# Substitutions in a nanobody designed against an Aeribacillus DUF1798 protein

The target is a DUF1798 domain-containing protein from Aeribacillus.

Target sequence: MDEEQVRKITEQLLQVIQKSAQRFERTKKEGLEYDFFAEIKPSVDKILPILDEWEIVAKKWINKYHPRYLHSQQIDTAKEHIENIVIQSFFQDTSKVRFKNIKESAEYTLRSMIREMEKK

Starting nanobody (numbered sequentially, not by an antibody scheme): QVQLVESGGGLVQPGGSLRLSCAASGFTLSDHRMIWVRQAPGKGPEWIAYILDDKPRFRDDSTKGRFTISRDNAKNTLYLQMTSLKPEDTALYYCARVTDLLGGFDYRGPGTQVTVSS

Here is the predicted structure of the unmutated complex.
């Protein structure tokens, strides 16, 4: 069912954001250096197909049900932010303020998706 | 349209120096974390250094004391200054935006060949 698939992936992406925020905190606090091809790229490669699938199914849901407070452009923005959240969590020089801002923006969109799907 | 064009490679003797350039068009280079990567024949890619906000990071010490990464924002160009070159530095060198290289888009340059031999 489209709604169950969208909800499951949306919740999975919320967990991805949370794990990335935990990684970012450790990256900054412990001064961690990650190997680009052995560590960073494989982690990002796992997330990209999930983001691609989410974009497709979330936009289909929006086009079918026309929720009042959720639009396709927010899906585009959230996809970009989630990808950047994962990538930027591996770098010590990532701004804490900018990371927090894109994290909160992406989380808001994901939670809005869940909330809109719960309305009947 | 995003384009990156590398230049400055060539044949050089051990101990020599080269400066590689990566000219960017279609985006503002200083808005992005930029990376130099090299690939020797028959080997996997090896990242060398990246830079954001004039703060470089190097993969390891083997190149850190010999290579310098920098950019010229007015020319929208990234540089890799290489000194004390060794035969093991022989590779195709290319630049990319970190997010493109990681994010599944192949918006990298075609690369410039560096060959270090006697």
């Amino acid at each position: 069912m489209d709604e169950e698939q969208v909800r499951k992936i949306t919740e999975q992406l919320l967990q991805v954001i949370q794990k990335s925020a935990q990684r970012f905190e450790r990256t900054k606090k412990e001064g961690l250096e990650y190997d680009f091809f052995a560590e960073i790229k494989p982690s990002v490669d796992k997330i990209l197909p999930i983001l691609d699938e989410w974009e497709i199914v979330a936009k289909k849901w929006i086009n079918k049900y026309h929720p009042r407070y959720l639009h396709s452009q927010q899906i585009d923005t959230a996809k970009e932010h989630i990808e950047n959240i994962v990538i930027q969590s591996f770098f010590q020089d990532t701004s804490k303020v900018r990371f927090k801002n894109i994290k909160e923006s992406a989380e808001y969109t994901l939670r809005s998706m869940i909330r809109e799907m719960e309305k009947k | 349209q995003v384009q990156l064009v590398e230049s400055g490679g060539g044949l050089v003797q051990p101990g020599g120096s080269l400066r590689l350039s990566c000219a960017a068009s279609g985006f503002t280079l200083s808005d992005h974390r930029m990376i130099w990567v090299r690939q020797a024949p028959g080997k996997g890619p090896e990242w060398i250094a990246y830079i954001l906000d004039d703060k470089p990071r190097f993969r390891d010490d083997s190149t850190k004391g010999r290579f310098t990464i920098s950019r010229d924002n007015a020319k929208n160009t990234l540089y890799l200054q290489m000194t004390s070159l060794k035969p093991e530095d022989t590779a195709l060198y290319y630049c990319a935006r970190v997010t493109d290289l990681l994010g599944g888009f192949d918006y990298r340059g075609p690369g410039t060949q560096v060959t270090v031999s006697s």

All structures and binding effects described here are computed predictions; none has been measured.

## L101→E

Binder L101, in CDR3, rests against target F36. With glutamate here, predicted affinity is far lower, and the starting design remains the incumbent. The mutant cannot be placed reliably on the target, probably because a carboxylate is a poor partner for a nonpolar ring.

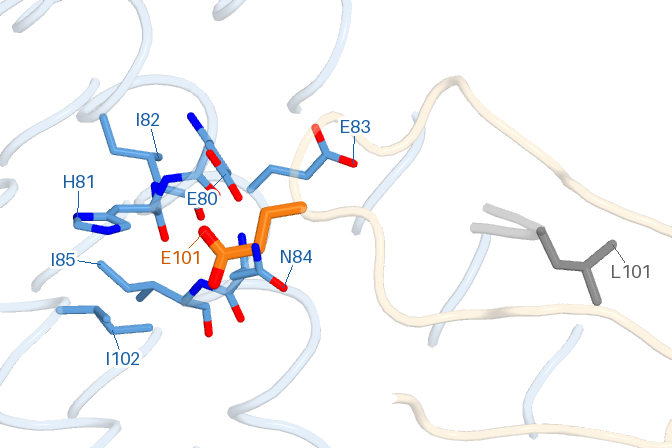
L101→E laid onto the earlier pose, with the old side chain gray, the new one orange, and target E80 to I85 and I102 blue. Only one of the repeated predictions is pictured each time, with dashes for its possible hydrogen bonds; the text follows the consensus of the predictions, so the two can differ.

## L52→I

In CDR2, binder L52 lies against target D93. Isoleucine is predicted to diminish binding sharply and is discarded. No convincing complex emerges. The two side chains are equally large, so branching nearer the backbone may be what disturbs the loop.

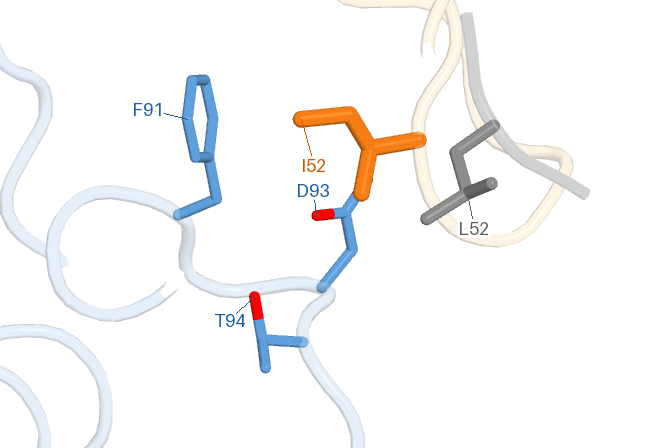
L52→I laid onto the earlier pose, with target F91, D93 and T94.

## K55→S

Binder K55, also in CDR2, only grazes target D93. The serine mutant is predicted to bind better and becomes the incumbent. Serine makes the same marginal contact, while target F36 gains binder Y50 as a partner and loses binder L101. Any benefit appears to be indirect.

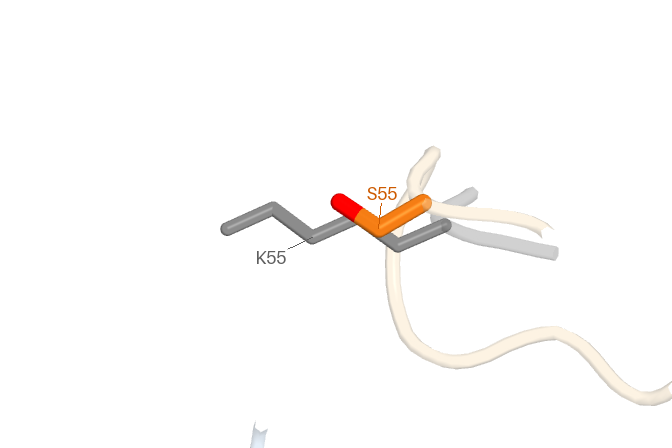
K55→S, with no target residue close enough to draw.

## V98→I

Binder V98, in CDR3, sits against target F36 and F91. Isoleucine comes out behind in the prediction, so valine stays. The mutant still meets both rings and gains contacts elsewhere, but binder Y50 leaves target F36, and binder L102 leaves target I40 and F91. The extra carbon may crowd a closely fitted cluster.

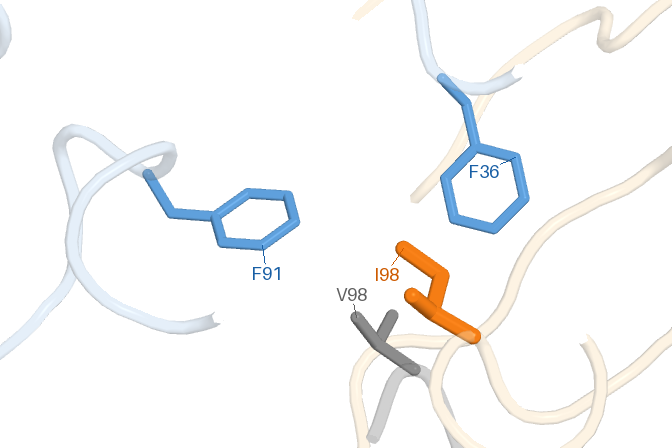
V98→I beside target F36 and F91.

## L101→S

In the incumbent, binder L101 contacts target F37. Serine is predicted to bind much worse and is not kept. The mutant has no dependable binding mode, which suggests that a small polar group cannot replace leucine against the target's aromatic surface.

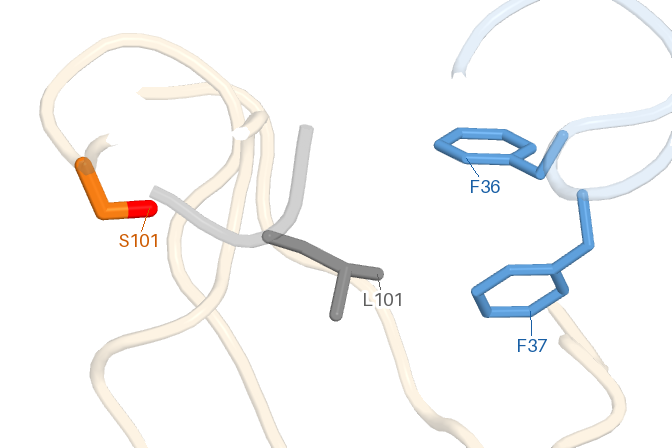
L101→S laid onto the earlier pose, with target F36 and F37.

## F105→L

Binder F105, in CDR3, has no persistent partner on the target. Leucine leaves predicted affinity about the same, and the incumbent stands. It makes no lasting contact either, so the ring seems dispensable.

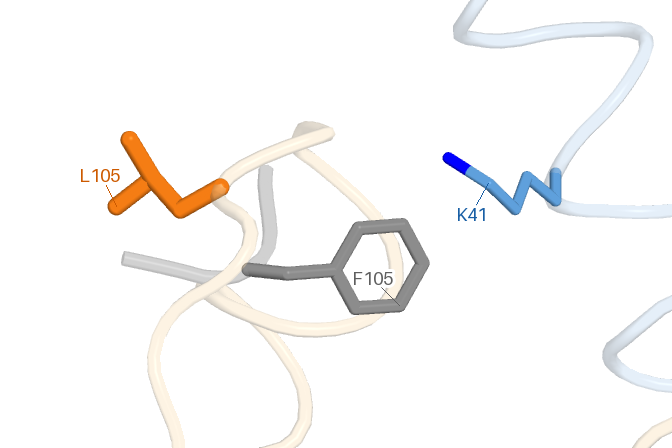
F105→L near target K41.

## L102→Q

Binder L102, in CDR3, nestles among target F36, I40, K41, I87 and F91, and its backbone hydrogen-bonds to that lysine. Glutamine falls far behind in the prediction and is dropped. No reliable pose is found, plausibly because burying an amide among largely nonpolar groups is costly.

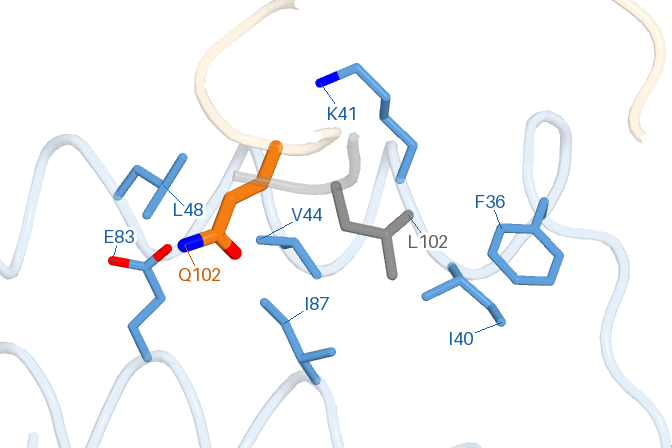
L102→Q laid onto the earlier pose, with target residues including F36, I40, K41 and I87.

## L102→I

This substitution places an isomer of binder L102 in the same nonpolar cluster. Predicted binding is essentially unchanged, and leucine is retained. Isoleucine holds target F36, K41 and I87 but loses I40, F91 and the backbone bond, while binder G104 gains a backbone hydrogen bond to target E83. Hydrophobic character seems to matter more here than exact shape.

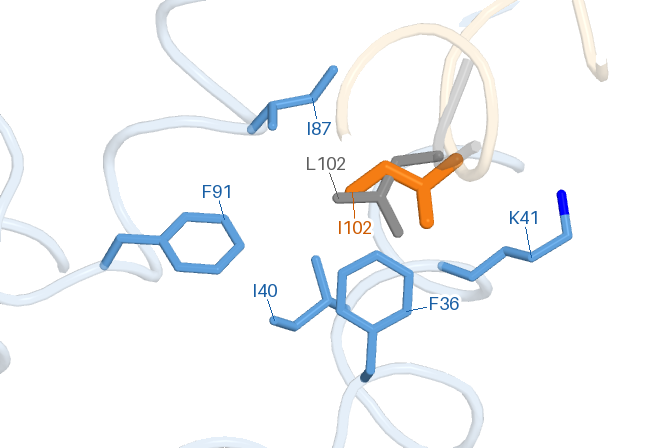
L102→I among target F36, I40, K41, I87 and F91.

## D106→L

Binder D106, late in CDR3, makes no regular contact with the target. Leucine is predicted to boost binding and is carried forward with K55→S. It brushes target K41, and binder framework residue W47 gains a hydrogen bond to target D35. So light a touch hardly explains the gain, which may instead reflect how the loop settles.

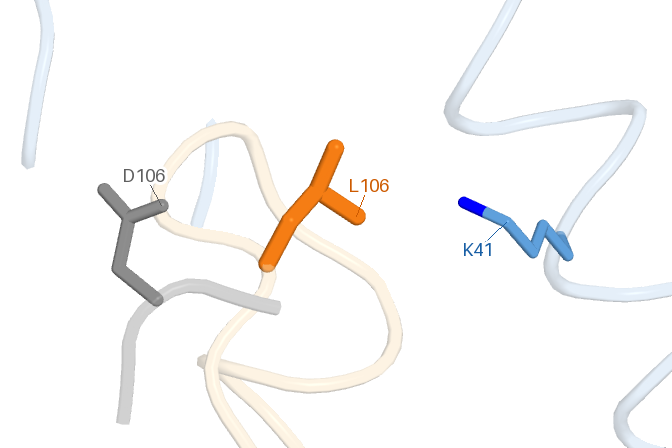
D106→L near target K41, with the old binder laid onto the new pose.

## V98→I with L106 present

Binder V98 still lies against target F36 and F91. With isoleucine, predicted affinity is far lower, and the substitution is rejected. Both ring contacts persist, and CDR3 gains backbone hydrogen bonds to target K41 and D45. However, binder I35 loses target F36 and binder L102 loses target I40, again suggesting that the added bulk displaces neighbours.

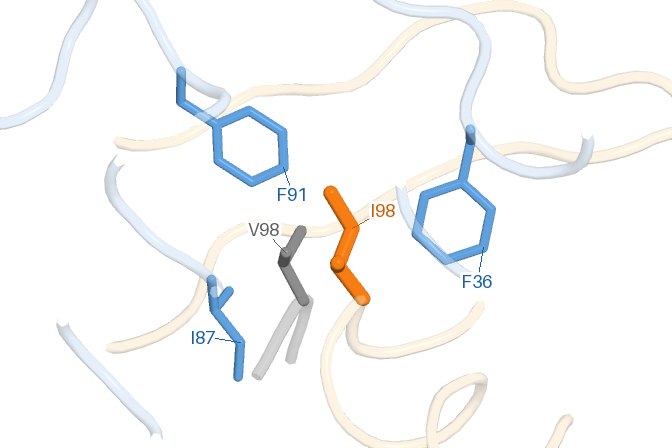
V98→I beside target F36, I87 and F91.

## L101→S with L106 present

Binder L101 leans on target F37 in this incumbent too. Serine is predicted to diminish binding greatly, so leucine stays. The serine finds no stable partner and the pose shifts: binder L102 loses target F36, I40 and K41, while binder F105 moves onto target F36. Leucine at 101 may help hold its neighbour in place.

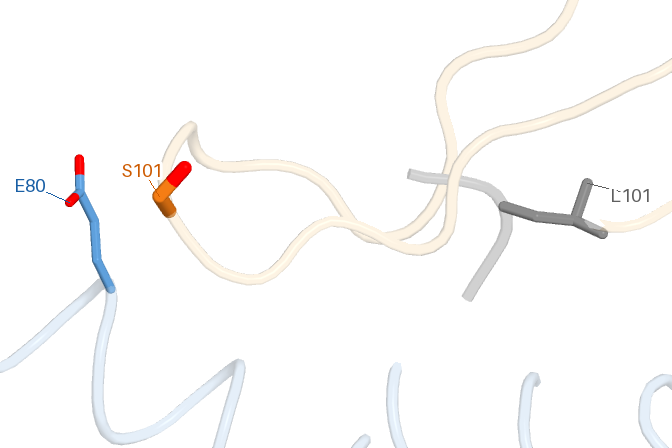
L101→S near target E80, with the old binder laid onto the new pose.

## G103→R

Binder G103, in CDR3, skims target V44, L48, E83 and I87. Arginine comes out about level in the prediction and is not adopted. It forms a salt bridge with target E83, while binder R33 loses a hydrogen bond to target T94. The two effects may cancel.

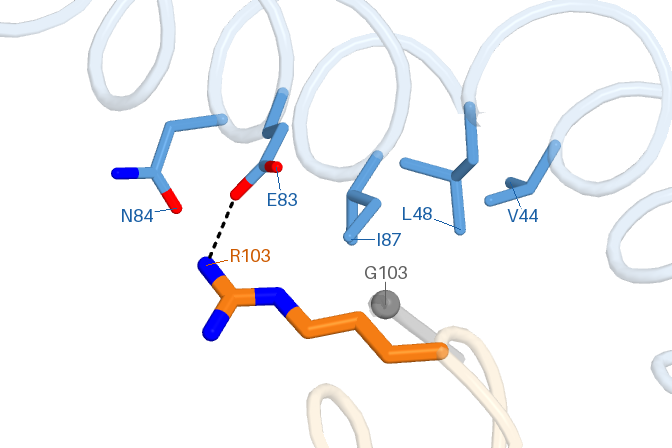
G103→R with target V44, L48, E83, N84 and I87.

## G103→I

Here isoleucine replaces binder G103, at the fringe of the same target helices. Predicted affinity is about the same, and glycine remains. Isoleucine reaches target L48, and the backbone of binder L102 hydrogen-bonds to target K41. The site apparently has room for a side chain but little need of one.

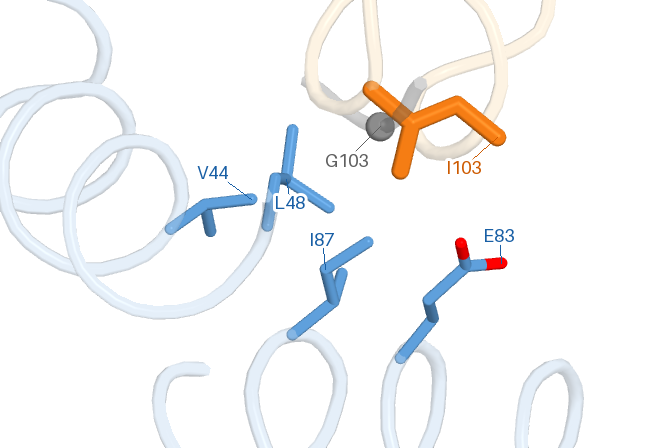
G103→I with target V44, L48, E83 and I87.

## S55→Q

Binder S55, in CDR2, now has no consistent target contact. The glutamine mutant is predicted to bind about equally well, leaving the incumbent in place. Glutamine also stays clear of the target, so the earlier gain may owe more to removing lysine than to adding serine.

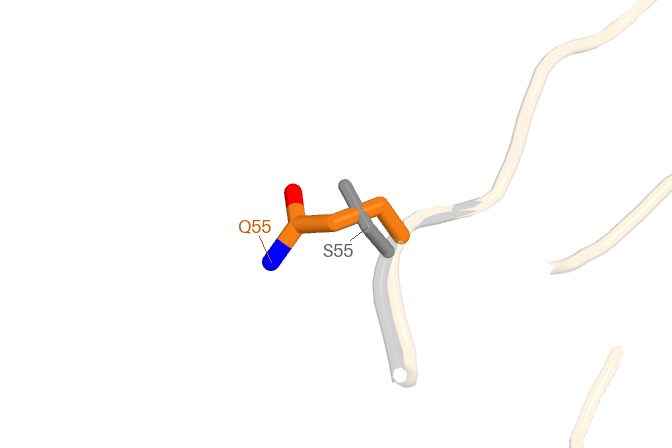
S55→Q, with no target residue within drawing range.

## D100→H

Binder D100, in CDR3, does not steadily engage the target. With histidine, predicted affinity is higher, and the substitution joins the incumbent. Histidine has no steady partner either, but the backbone of adjacent binder L101 gains a hydrogen bond to target K41. The loop may be adopting a more favorable shape.

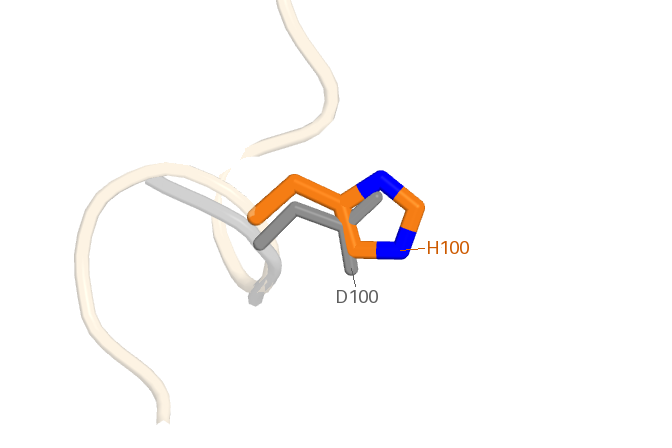
D100→H, with no target residue near enough to show.

## I35→V

Binder I35, in CDR1, touches target F36. Valine makes no clear difference to predicted binding and is not retained. It still reaches that ring, joined by binder Y50, although binder W47 loses target F37 and binder L101 loses its bond to target K41. A slightly smaller aliphatic group seems sufficient.

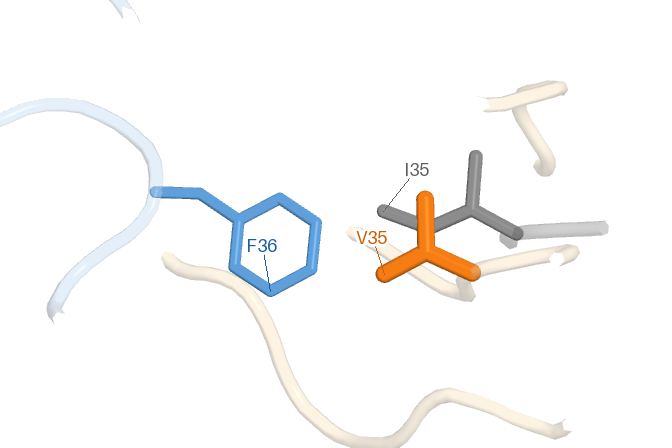
I35→V beside target F36.

## V98→I with H100 and L106 present

Binder V98 continues to contact target F36 and F91. The isoleucine mutant is predicted to bind worse and is set aside. It meets the same rings and nothing changes elsewhere, so the contacts do not explain the loss, though a tight fit remains plausible.

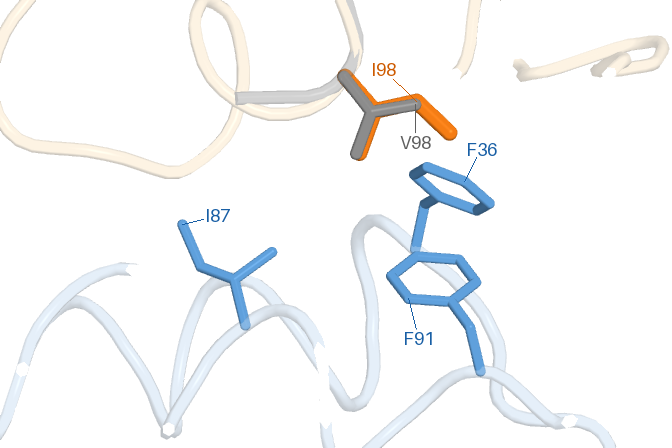
V98→I with target F36, I87 and F91.

## R59→F

Binder R59, in CDR2, makes only glancing contact with target D35. Phenylalanine is predicted to diminish binding severely, and arginine is kept. The mutant yields no trustworthy pose. So slight a contact does not account for this, but the positive charge may complement the acidic target loop from a distance.

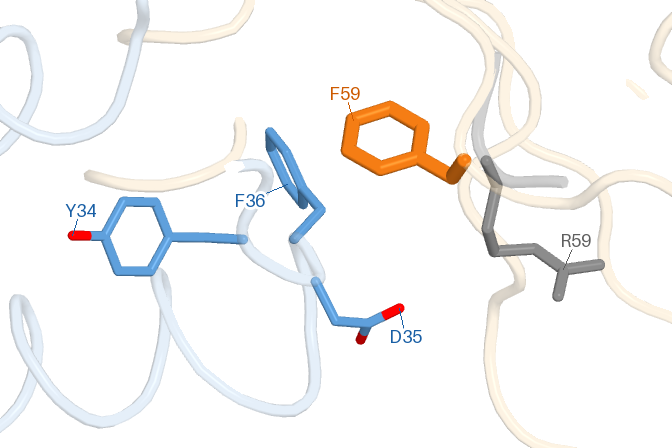
R59→F laid onto the earlier pose, with target Y34, D35 and F36.

## G104→D

The backbone of binder G104, in CDR3, hydrogen-bonds to target E83. Aspartate comes out far behind in the prediction and is rejected. That bond disappears and binder L102 leaves target I40, although new contacts form, including a salt bridge from binder R59 to target D35. Aspartate may be repelled by target E83, or the loop may need glycine's flexibility.

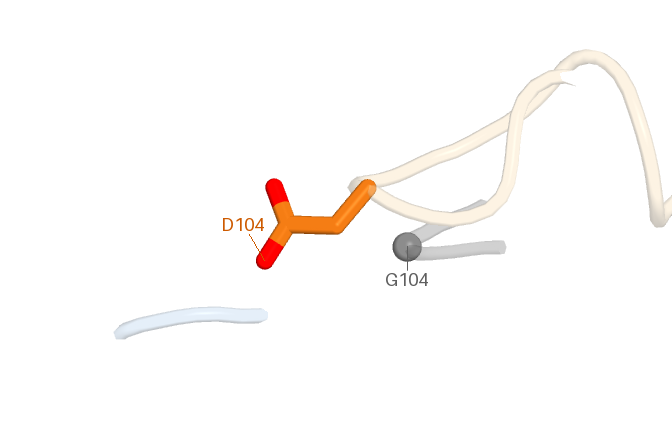
G104→D, with the old binder laid onto the new pose and no target residue close enough to draw.

## The resulting design

The best design carries K55→S, D100→H and D106→L, and is predicted to bind far better than the starting nanobody, with a confidently modelled interface.

Final sequence: QVQLVESGGGLVQPGGSLRLSCAASGFTLSDHRMIWVRQAPGKGPEWIAYILDDSPRFRDDSTKGRFTISRDNAKNTLYLQMTSLKPEDTALYYCARVTHLLGGFLYRGPGTQVTVSS

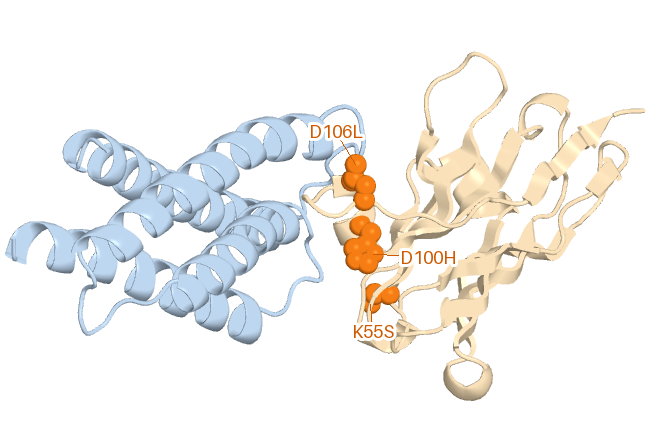
The final complex, with the target pale blue, the binder pale orange and side chains that differ from the start as orange spheres.

## What the target wants from a binder

The predictions favor a nonpolar surface over target F36, F37 and F91, extending to I40 and I87. Binder I35, Y50, V98, T99, L101 and L102 supply it, together with framework V37, P45 and W47. Around it, binder R33 bonds to target Q88, D93 and T94, binder R57 to target E33, and binder W47 to target D35, although none of these three is tested by substitution. The CDR3 backbone adds hydrogen bonds to target K41 and E83.

Among the binder residues compared, the predictions favor valine at 98, leucine at 52 and 101, an aliphatic side chain at 35 and 102, arginine at 59 and glycine at 104. Positions 103 and 105 are more permissive. The predicted gains come from replacing charged residues at 55, 100 and 106 that have little or no target contact. The changes to avoid are polar or charged groups at 101, a polar group at 102, isoleucine at 52 or 98, phenylalanine at 59 and aspartate at 104.